# Side-chain replacements in a minibinder against a fructose-family PTS IIA component

The binder covers a largely helical surface of the target, a PTS system fructose subfamily IIA component. Leucines, methionines and histidines line this surface, with short loops at its edges. The 71-residue minibinder meets it with helices 1 and 3. All structures and effects on binding described here are computed, and however reasonable they look, none has been measured.

Target sequence: MIGIIVTGHGEFASGLTSGLKLLAGETEYYEAVDFKGEDSTEDLTEKLKSAIRRLKDCEAVAVLGDLTGGSPFNMASRLKMSGIHENMEVIGGINLPLVLHAYMSRGMISDIRELLDTSLAMGKQHMMYFHTSDNACELEE

Starting binder: SGEMARKIRTLKNELARVVRKQQKFARNHDLPGKEELLRDLARVRREVDATDDPAVLMRLPEELVHIASFL

Structure prediction before any mutation:
Amino acid sequence: MIGIIVTGHGEFASGLTSGLKLLAGETEYYEAVDFKGEDSTEDLTEKLKSAIRRLKDCEAVAVLGDLTGGSPFNMASRLKMSGIHENMEVIGGINLPLVLHAYMSRGMISDIRELLDTSLAMGKQHMMYFHTSDNACELEE
Amino acid sequence: SGEMARKIRTLKNELARVVRKQQKFARNHDLPGKEELLRDLARVRREVDATDDPAVLMRLPEELVHIASFL
């Protein structure tokens, strides 16, 4: 099983997770880690360490950050480099479609890089302008 | 192998759970196109139940993300 950690500024992680739970149910092998305004980066690092340790029985751990290069992303990257878990990947710039796809697909896709690459593609595909599609659904059917 | 069979069972269980949650959400809210959303979710559930083919099952997460975008 691939463990998932969502992390971000303020209540990004807990807020995104509340949406995920409505659409996919109670989460298993999954952690939300908020970087709140009162947290130091050391506080954040300890929260991330604790989340990784709760996922110690997972074959891999995917850390999904709100902003590439932000403190959650950077602290998770440092923890990956430290070897705290034998198989970790860290990505940033996530959204709900990305996380929903990763959560559903992780039971079949055992390669963490393949899981995250396909989930990144899904997240990007759902970033679009509103379009007026003249009867497109009826024409396709 | 037994590992592949476990992966298929895990995916089918996850997909069925997601369908049930999205159906519950759609039933509990006044959404445009609610009946169509519920029909699409029922179709995905029938596909989950009808096969153990991983190539078919692995395409269903994308469909469920697309359906969720209308909830």

Each trial makes replacements in the binder and is compared with the current lead, initially the starting design.

## The two contact helices

Trial 1, p.Lys7Glu + p.Gln22Lys, scores far below the current lead. Beforehand, binder Lys7 grazes target Gly107, Met108 and Ser110, and binder Gln22 grazes target Leu23. The variant has no reliable pose, so its contacts cannot show whether the charge reversal or the added charge is responsible.

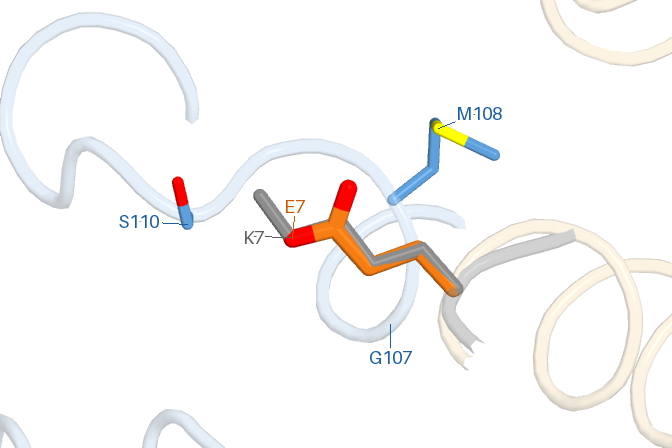
The p.Lys7Glu variant is laid onto the earlier design's pose near target Gly107, Met108 and Ser110, with the old side chain gray, the new one orange and target residues blue. Throughout, dashed lines are the polar contacts of just the one model drawn; the description keeps to bonds found in a majority of the models.

Trial 2, p.Phe25His + p.Leu64Phe, also scores far below the lead, with no dependable placement on the target. Originally, binder Phe25 in helix 1 rests on target Leu22, and binder Leu64 in helix 3 on target Met104. A more polar ring at the first site or extra bulk at the second could disturb these nonpolar contacts.

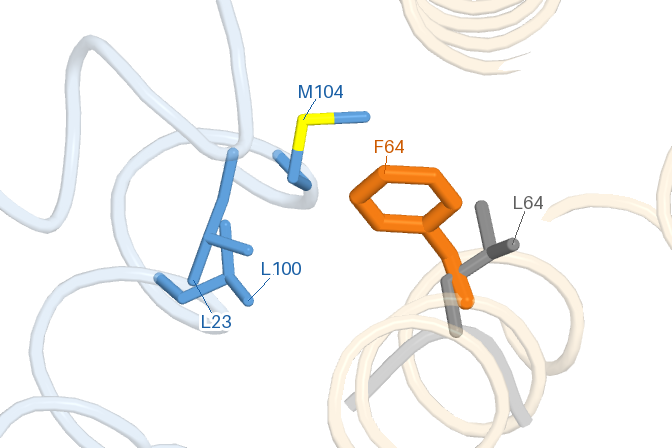
Replacement p.Leu64Phe is shown with target Leu23, Leu100 and Met104.

In trial 3, p.Ile8Leu + p.Glu14Asp scores about level with the lead, which stays. Leucine preserves isoleucine's packing against target Met108, while the shorter aspartate gives up a faint contact with target Tyr103. Binder Arg17 gains a hydrogen bond to the backbone of target Ala24, without evident net benefit.

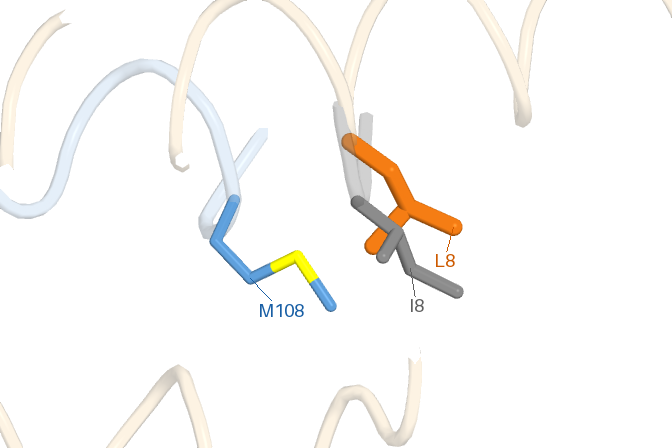
Replacement p.Ile8Leu is shown with target Met108.

Trial 4, p.Arg17Pro + p.Glu62Asp, scores below the lead. Binder Arg17 brushes target Ala24, Glu26, Glu28 and Tyr103, whereas proline brushes only Ala24. Binder Asp62 keeps the contact with target Met122 and adds a hydrogen bond to target His101. Binder Glu14 gains a salt bridge to target Arg106, and binder Leu15 settles against target Met104. Proline's tendency to disrupt a helix may outweigh these gains.

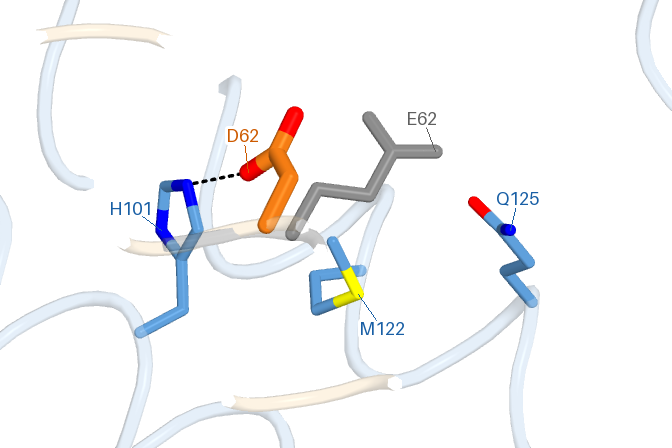
Replacement p.Glu62Asp is shown with target His101, Met122 and Gln125.

## Helix 3 over the target's Met104

With p.Pro61Lys + p.Ser69Thr, trial 5 scores far below the lead and yields no trustworthy pose. Binder Pro61 ordinarily lies against target Met104, and binder Ser69 just reaches target His126. A long, charged lysine may fit poorly in proline's place, although the threonine's effect cannot be separated.

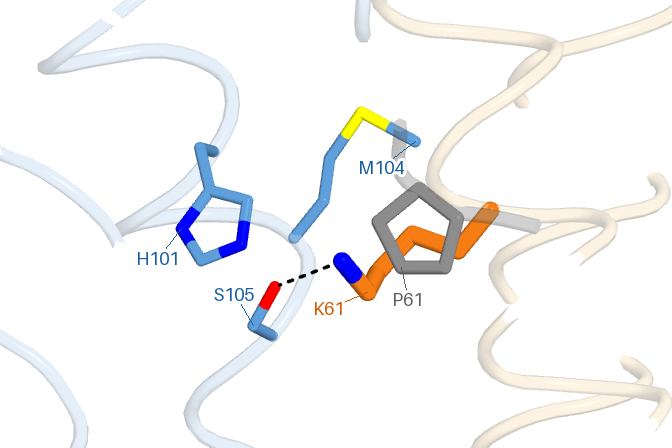
Replacement p.Pro61Lys is shown with target His101, Met104 and Ser105.

Trial 6 combines p.Pro61Ala + p.Leu64Ile + p.Ala68Glu and scores far below the lead, again without a reliable pose. It alters two residues that pack against target Met104 and puts a charge where alanine skims target Leu23 and Leu100. An acid beside these leucines is a plausible liability, as is the changed branching at binder position 64.

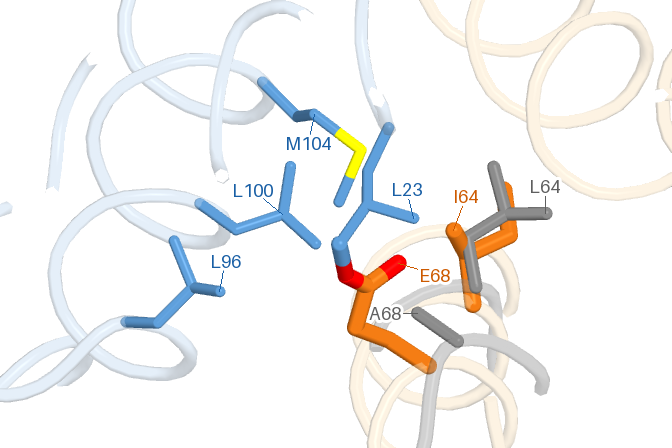
Replacements p.Ala68Glu and p.Leu64Ile are shown with target Leu23, Leu96, Leu100 and Met104.

## The middle of helix 1

Trial 7, p.Leu11Met + p.Arg17Lys, scores above the lead and replaces it. Methionine retains leucine's contact with target Met108. Lysine exchanges arginine's glancing contacts for a hydrogen bond to the backbone of target Glu26. Binder Glu14 now packs against target Tyr103, and binder Leu15 against target Met104. The gain may reflect closer seating of helix 1, but neither replacement can claim it alone.

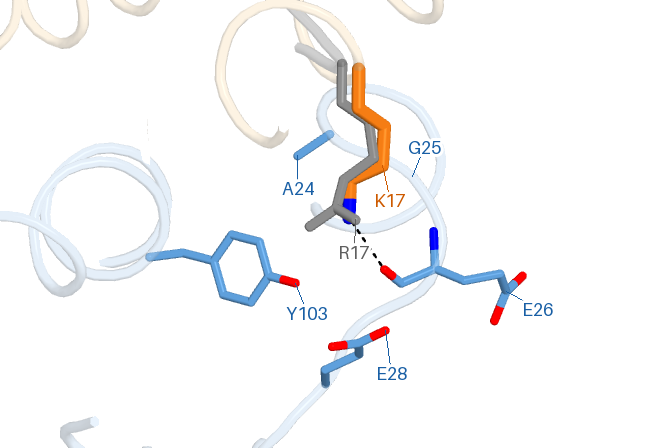
Replacement p.Arg17Lys is shown with target Ala24, Gly25, Glu26, Glu28 and Tyr103.

In trial 8, p.Glu14Met + p.Pro61Ala scores above the current lead, and both replacements are carried forward. Binder Met14 covers target Met104 as well as Tyr103, a nonpolar pairing that plausibly suits it better than glutamate. Binder Ala61 only grazes target Met104 and Ser105, and binder Ile8 loosens from target Met108. New contacts join binder Lys7 to target Ser110 by a hydrogen bond, binder Lys21 to target Leu23, and binder Met58 to target Ser105. Alanine at 61 is thus tolerated here, which points toward the other replacements in trial 6.

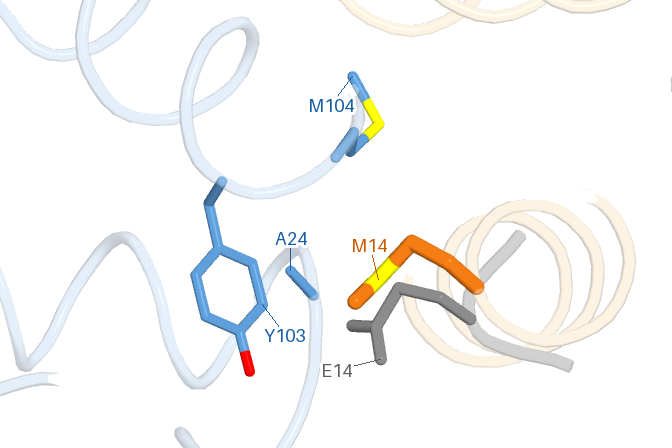
Replacement p.Glu14Met is shown with target Ala24, Tyr103 and Met104.

Trial 9, p.Met11Gln + p.Leu71Phe, scores far below the lead. Binder Met11 by now lies across target Met104, Ser105 and Met108. Glutamine hydrogen-bonds to the Met104 backbone but packs only against Met108. At the binder's tail, Phe71 firms up a faint contact with target Leu23. However, the binder loses Lys7's hydrogen bond and the packing of Met14 on target Tyr103 and Leu15 on target Met104, suggesting that a polar residue at 11 unsettles helix 1.

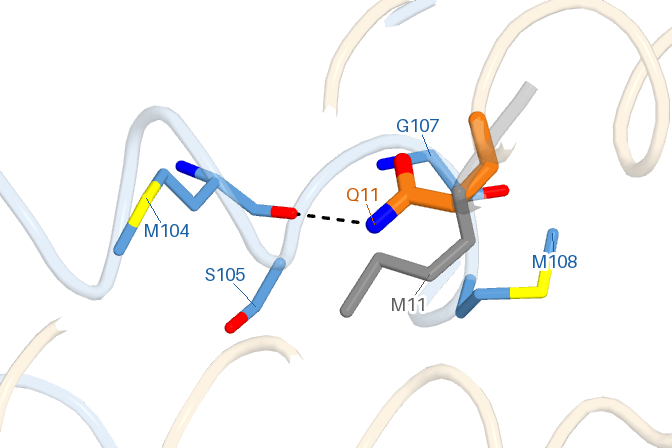
Replacement p.Met11Gln is shown with target Met104, Ser105, Gly107 and Met108.

## The edges near the target's Leu23 and Met108

Trial 10, p.Lys21Asn + p.Gln22Met, scores above the lead and succeeds it. Binder Asn21 keeps lysine's contacts with target Leu23 and Ala24 but not Gly25. Binder Met22 packs against target Leu23, which glutamine only grazes, and this nonpolar match may contribute. Binder Lys7 also gains packing on target Met108, and binder Lys17 on target Gly25.

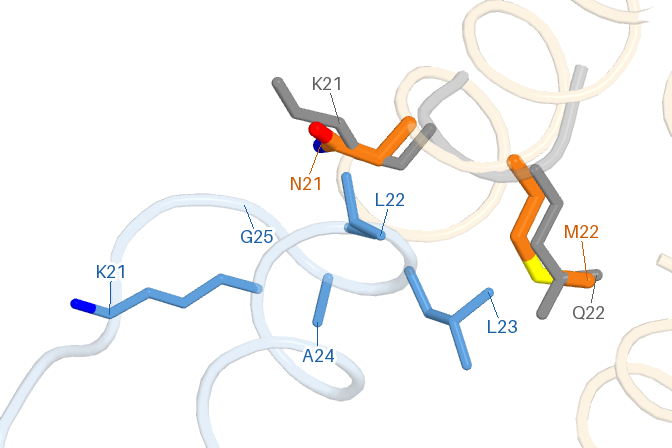
Replacements p.Lys21Asn and p.Gln22Met are shown with target Lys21, Leu22, Leu23, Ala24 and Gly25.

For trial 11, p.Lys7Leu + p.Ile8Val scores below the lead. Leucine cannot make lysine's hydrogen bond to target Ser110 and merely skims target Gly107 and Met108. Valine sits closer against Met108 than isoleucine does, but apparently does not compensate.

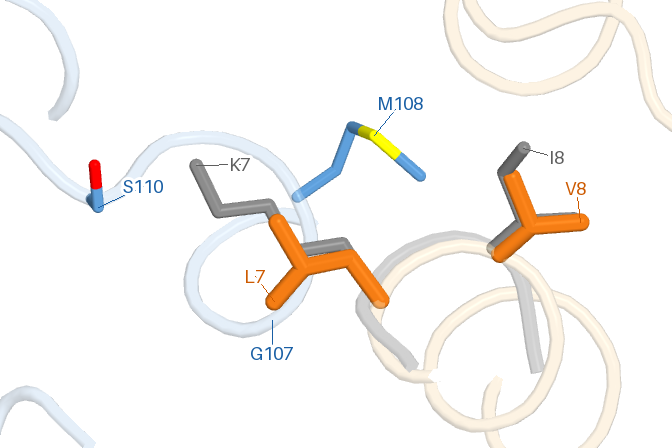
Replacements p.Lys7Leu and p.Ile8Val are shown with target Gly107, Met108 and Ser110.

Trial 12, p.Lys7Asp + p.Ala68Val, scores far below the lead. The short aspartate loses both the Ser110 hydrogen bond and the Met108 packing on the target. Binder Val68 presses against target Leu23, while binder Met22 loses that contact and binder Asn21 loosens from target Ala24, perhaps through crowding. Binder Lys17 gains a hydrogen bond to the Ala24 backbone.

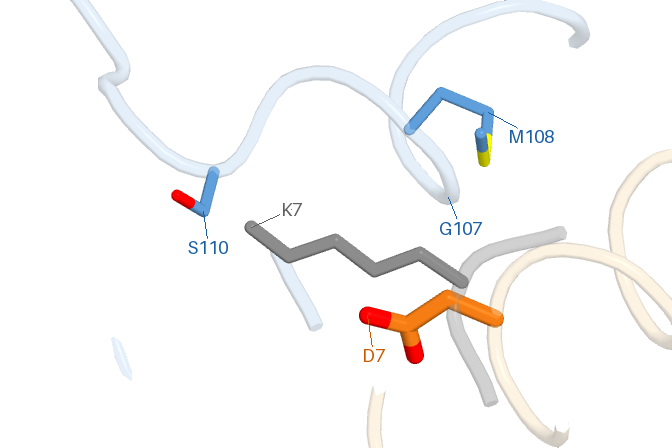
Replacement p.Lys7Asp is shown with target Gly107, Met108 and Ser110.

In trial 13, p.Ala68Phe + p.Leu71Met scores below the lead. Phenylalanine packs against target Leu23 and Leu100, which alanine hardly reaches, while binder Met71 makes no stable contact. Binder Val18 gains packing on Leu23, and binder Lys17 and Asn21 gain hydrogen bonds to the target backbone. Yet binder Lys7, Leu15 and Lys17 lose packing on target Met108, Met104 and Gly25, respectively. Bulk at 68 may shift helix 1.

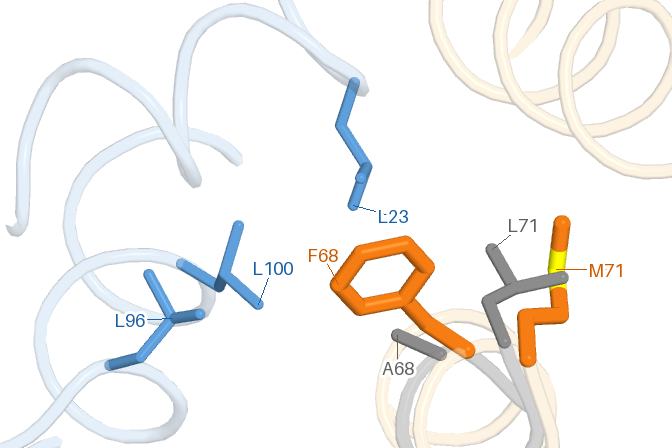
Replacements p.Ala68Phe and p.Leu71Met are shown with target Leu23, Leu96 and Leu100.

Trial 14, p.Thr10Leu + p.Asn21Tyr + p.Met58Leu, scores above the lead and takes its place. The broad tyrosine ring spans target Leu23, Ala24 and Gly25, and binder Lys17 adds a hydrogen bond to the Ala24 backbone. Binder Leu10, like threonine, only brushes target Met1. Binder Leu58 keeps target Met108 and Ile109 but releases Ser105. The contacts suggest a role for tyrosine, though no variant isolates it.

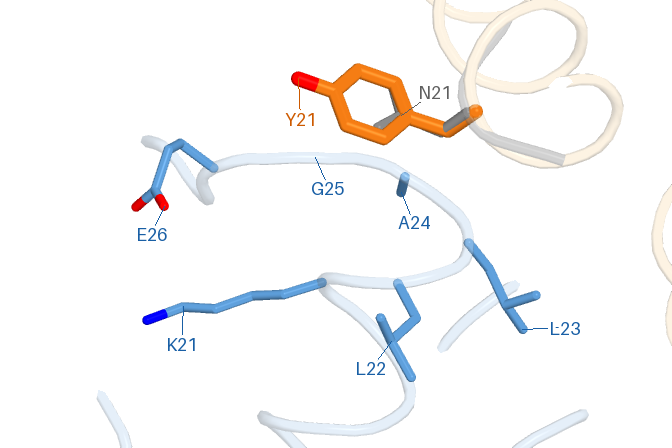
Replacement p.Asn21Tyr is shown with target Lys21, Leu22, Leu23, Ala24, Gly25 and Glu26.

## Contacts around the target's Ala24 and Met104

Trial 15, p.Lys7Glu + p.Leu15Ala + p.Leu71Glu, scores far below the current lead. Binder Glu7 forfeits lysine's packing on target Met108 and its bond to target Ser110, and binder Ala15 no longer reaches target Met104. Binder Glu71 still only grazes target Leu23. A new hydrogen bond from binder Ser69 to target His126 seems insufficient to offset these losses.

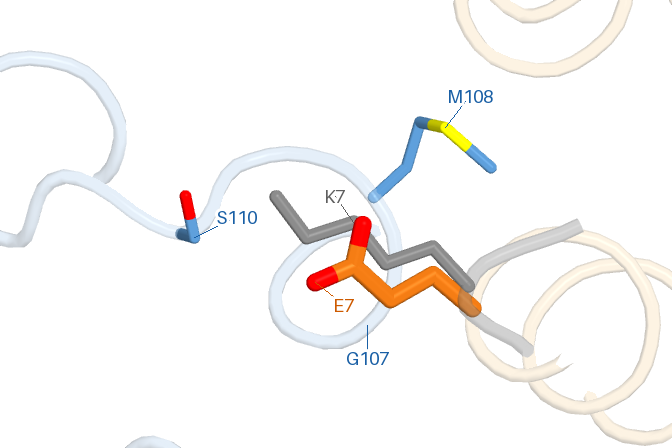
Replacement p.Lys7Glu is shown with target Gly107, Met108 and Ser110.

With p.Ile8Val + p.Val18Leu, trial 16 scores far below the lead. Binder position 8 still grazes target Met108, and position 18 still packs against target Ala24 and Met104. These unchanged contacts do not explain the drop.

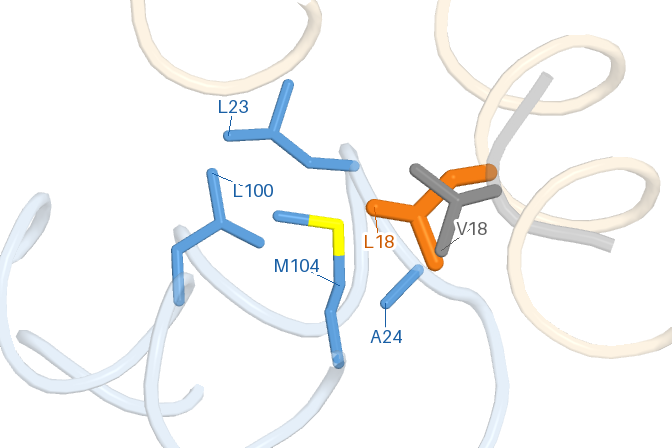
Replacement p.Val18Leu is shown with target Leu23, Ala24, Leu100 and Met104.

Trial 17, p.Ile8Val + p.Lys17Phe, likewise scores far below the lead. Phenylalanine cannot donate lysine's hydrogen bonds to the backbone of target Ala24 and Glu26, and only skims Ala24 and Gly25. That loss is a likely cause. Binder Val8 keeps its faint contact with target Met108, but occurs only in lower-scoring variants and may share responsibility.

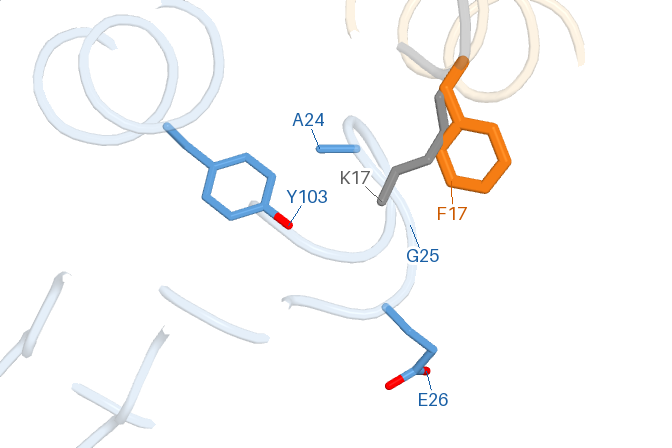
Replacement p.Lys17Phe is shown with target Ala24, Gly25, Glu26 and Tyr103.

In trial 18, p.Phe25Tyr + p.Ala61Gln scores far below the lead. Tyrosine preserves the contact with target Leu22. Binder Ala61 now rests on target Met104, and glutamine adds packing on target His101 and a hydrogen bond to target Ser105. However, binder Met11 and Leu15 come away from Met104, and binder Val65 from His101, suggesting that the longer side chain displaces other contacts.

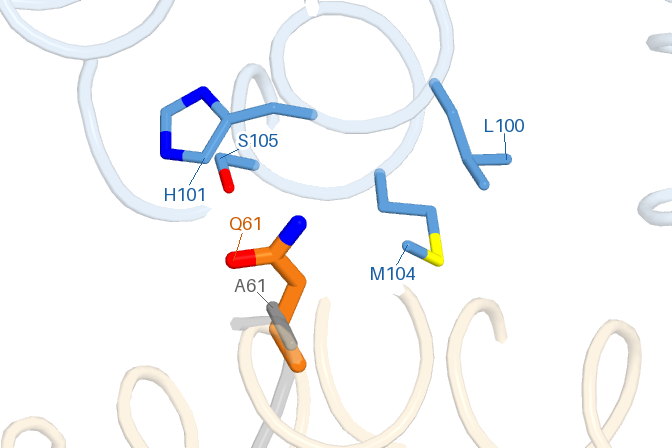
Replacement p.Ala61Gln is shown with target Leu100, His101, Met104 and Ser105.

## The interface as a whole

The best design is the lead from trial 14, incorporating the replacements of trials 7, 8, 10 and 14. It scores far above the starting design, and its interface is predicted with confidence.

Final binder: SGEMARKIRLMKNMLAKVVRYMQKFARNHDLPGKEELLRDLARVRREVDATDDPAVLLRLAEELVHIASFL

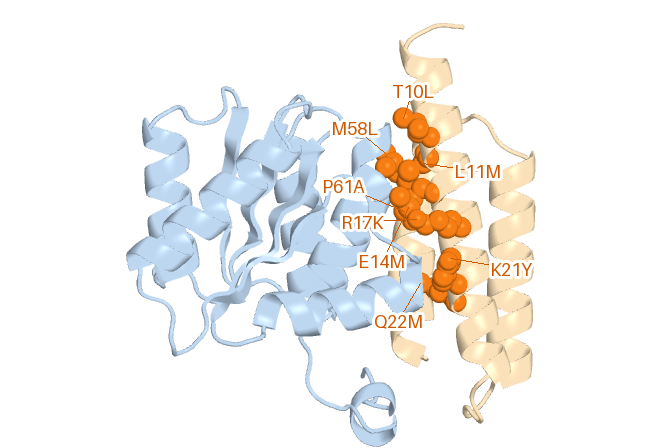
The final complex is shown with the target pale blue, the binder pale orange and side chains that differ from the start as orange spheres.

The predictions favor nonpolar coverage of target Met104, supplied by binder Met11, Met14, Leu15, Val18, Ala61 and Leu64. Binder Met11, Pro54 and Leu58 cover target Met108. Binder Val65 meets target Pro97, Leu100, His101, Met122 and His126, with binder Glu62 also against Met122, although position 65 is never varied. Along target residues 22 to 25, the favored side chains are large and aromatic or nonpolar: binder Tyr21, Met22 and Phe25.

At the edges, the predictions favor lysines at binder positions 7 and 17, whose long chains deliver hydrogen bonds to target Ser110 and the backbone of target Ala24 and Glu26. They also favor small residues at binder positions 61 and 68.

Because replacements are always tested together, the cautions are inferences. The predictions argue against acids or leucine at binder position 7, glutamine at 11, truncation at 15, proline or phenylalanine at 17, and long side chains at 61. Even conservative changes at 8, 18, 25 and 64 warrant care. An added hydrogen bond is not favored when it comes at the expense of packing around the target's Met104.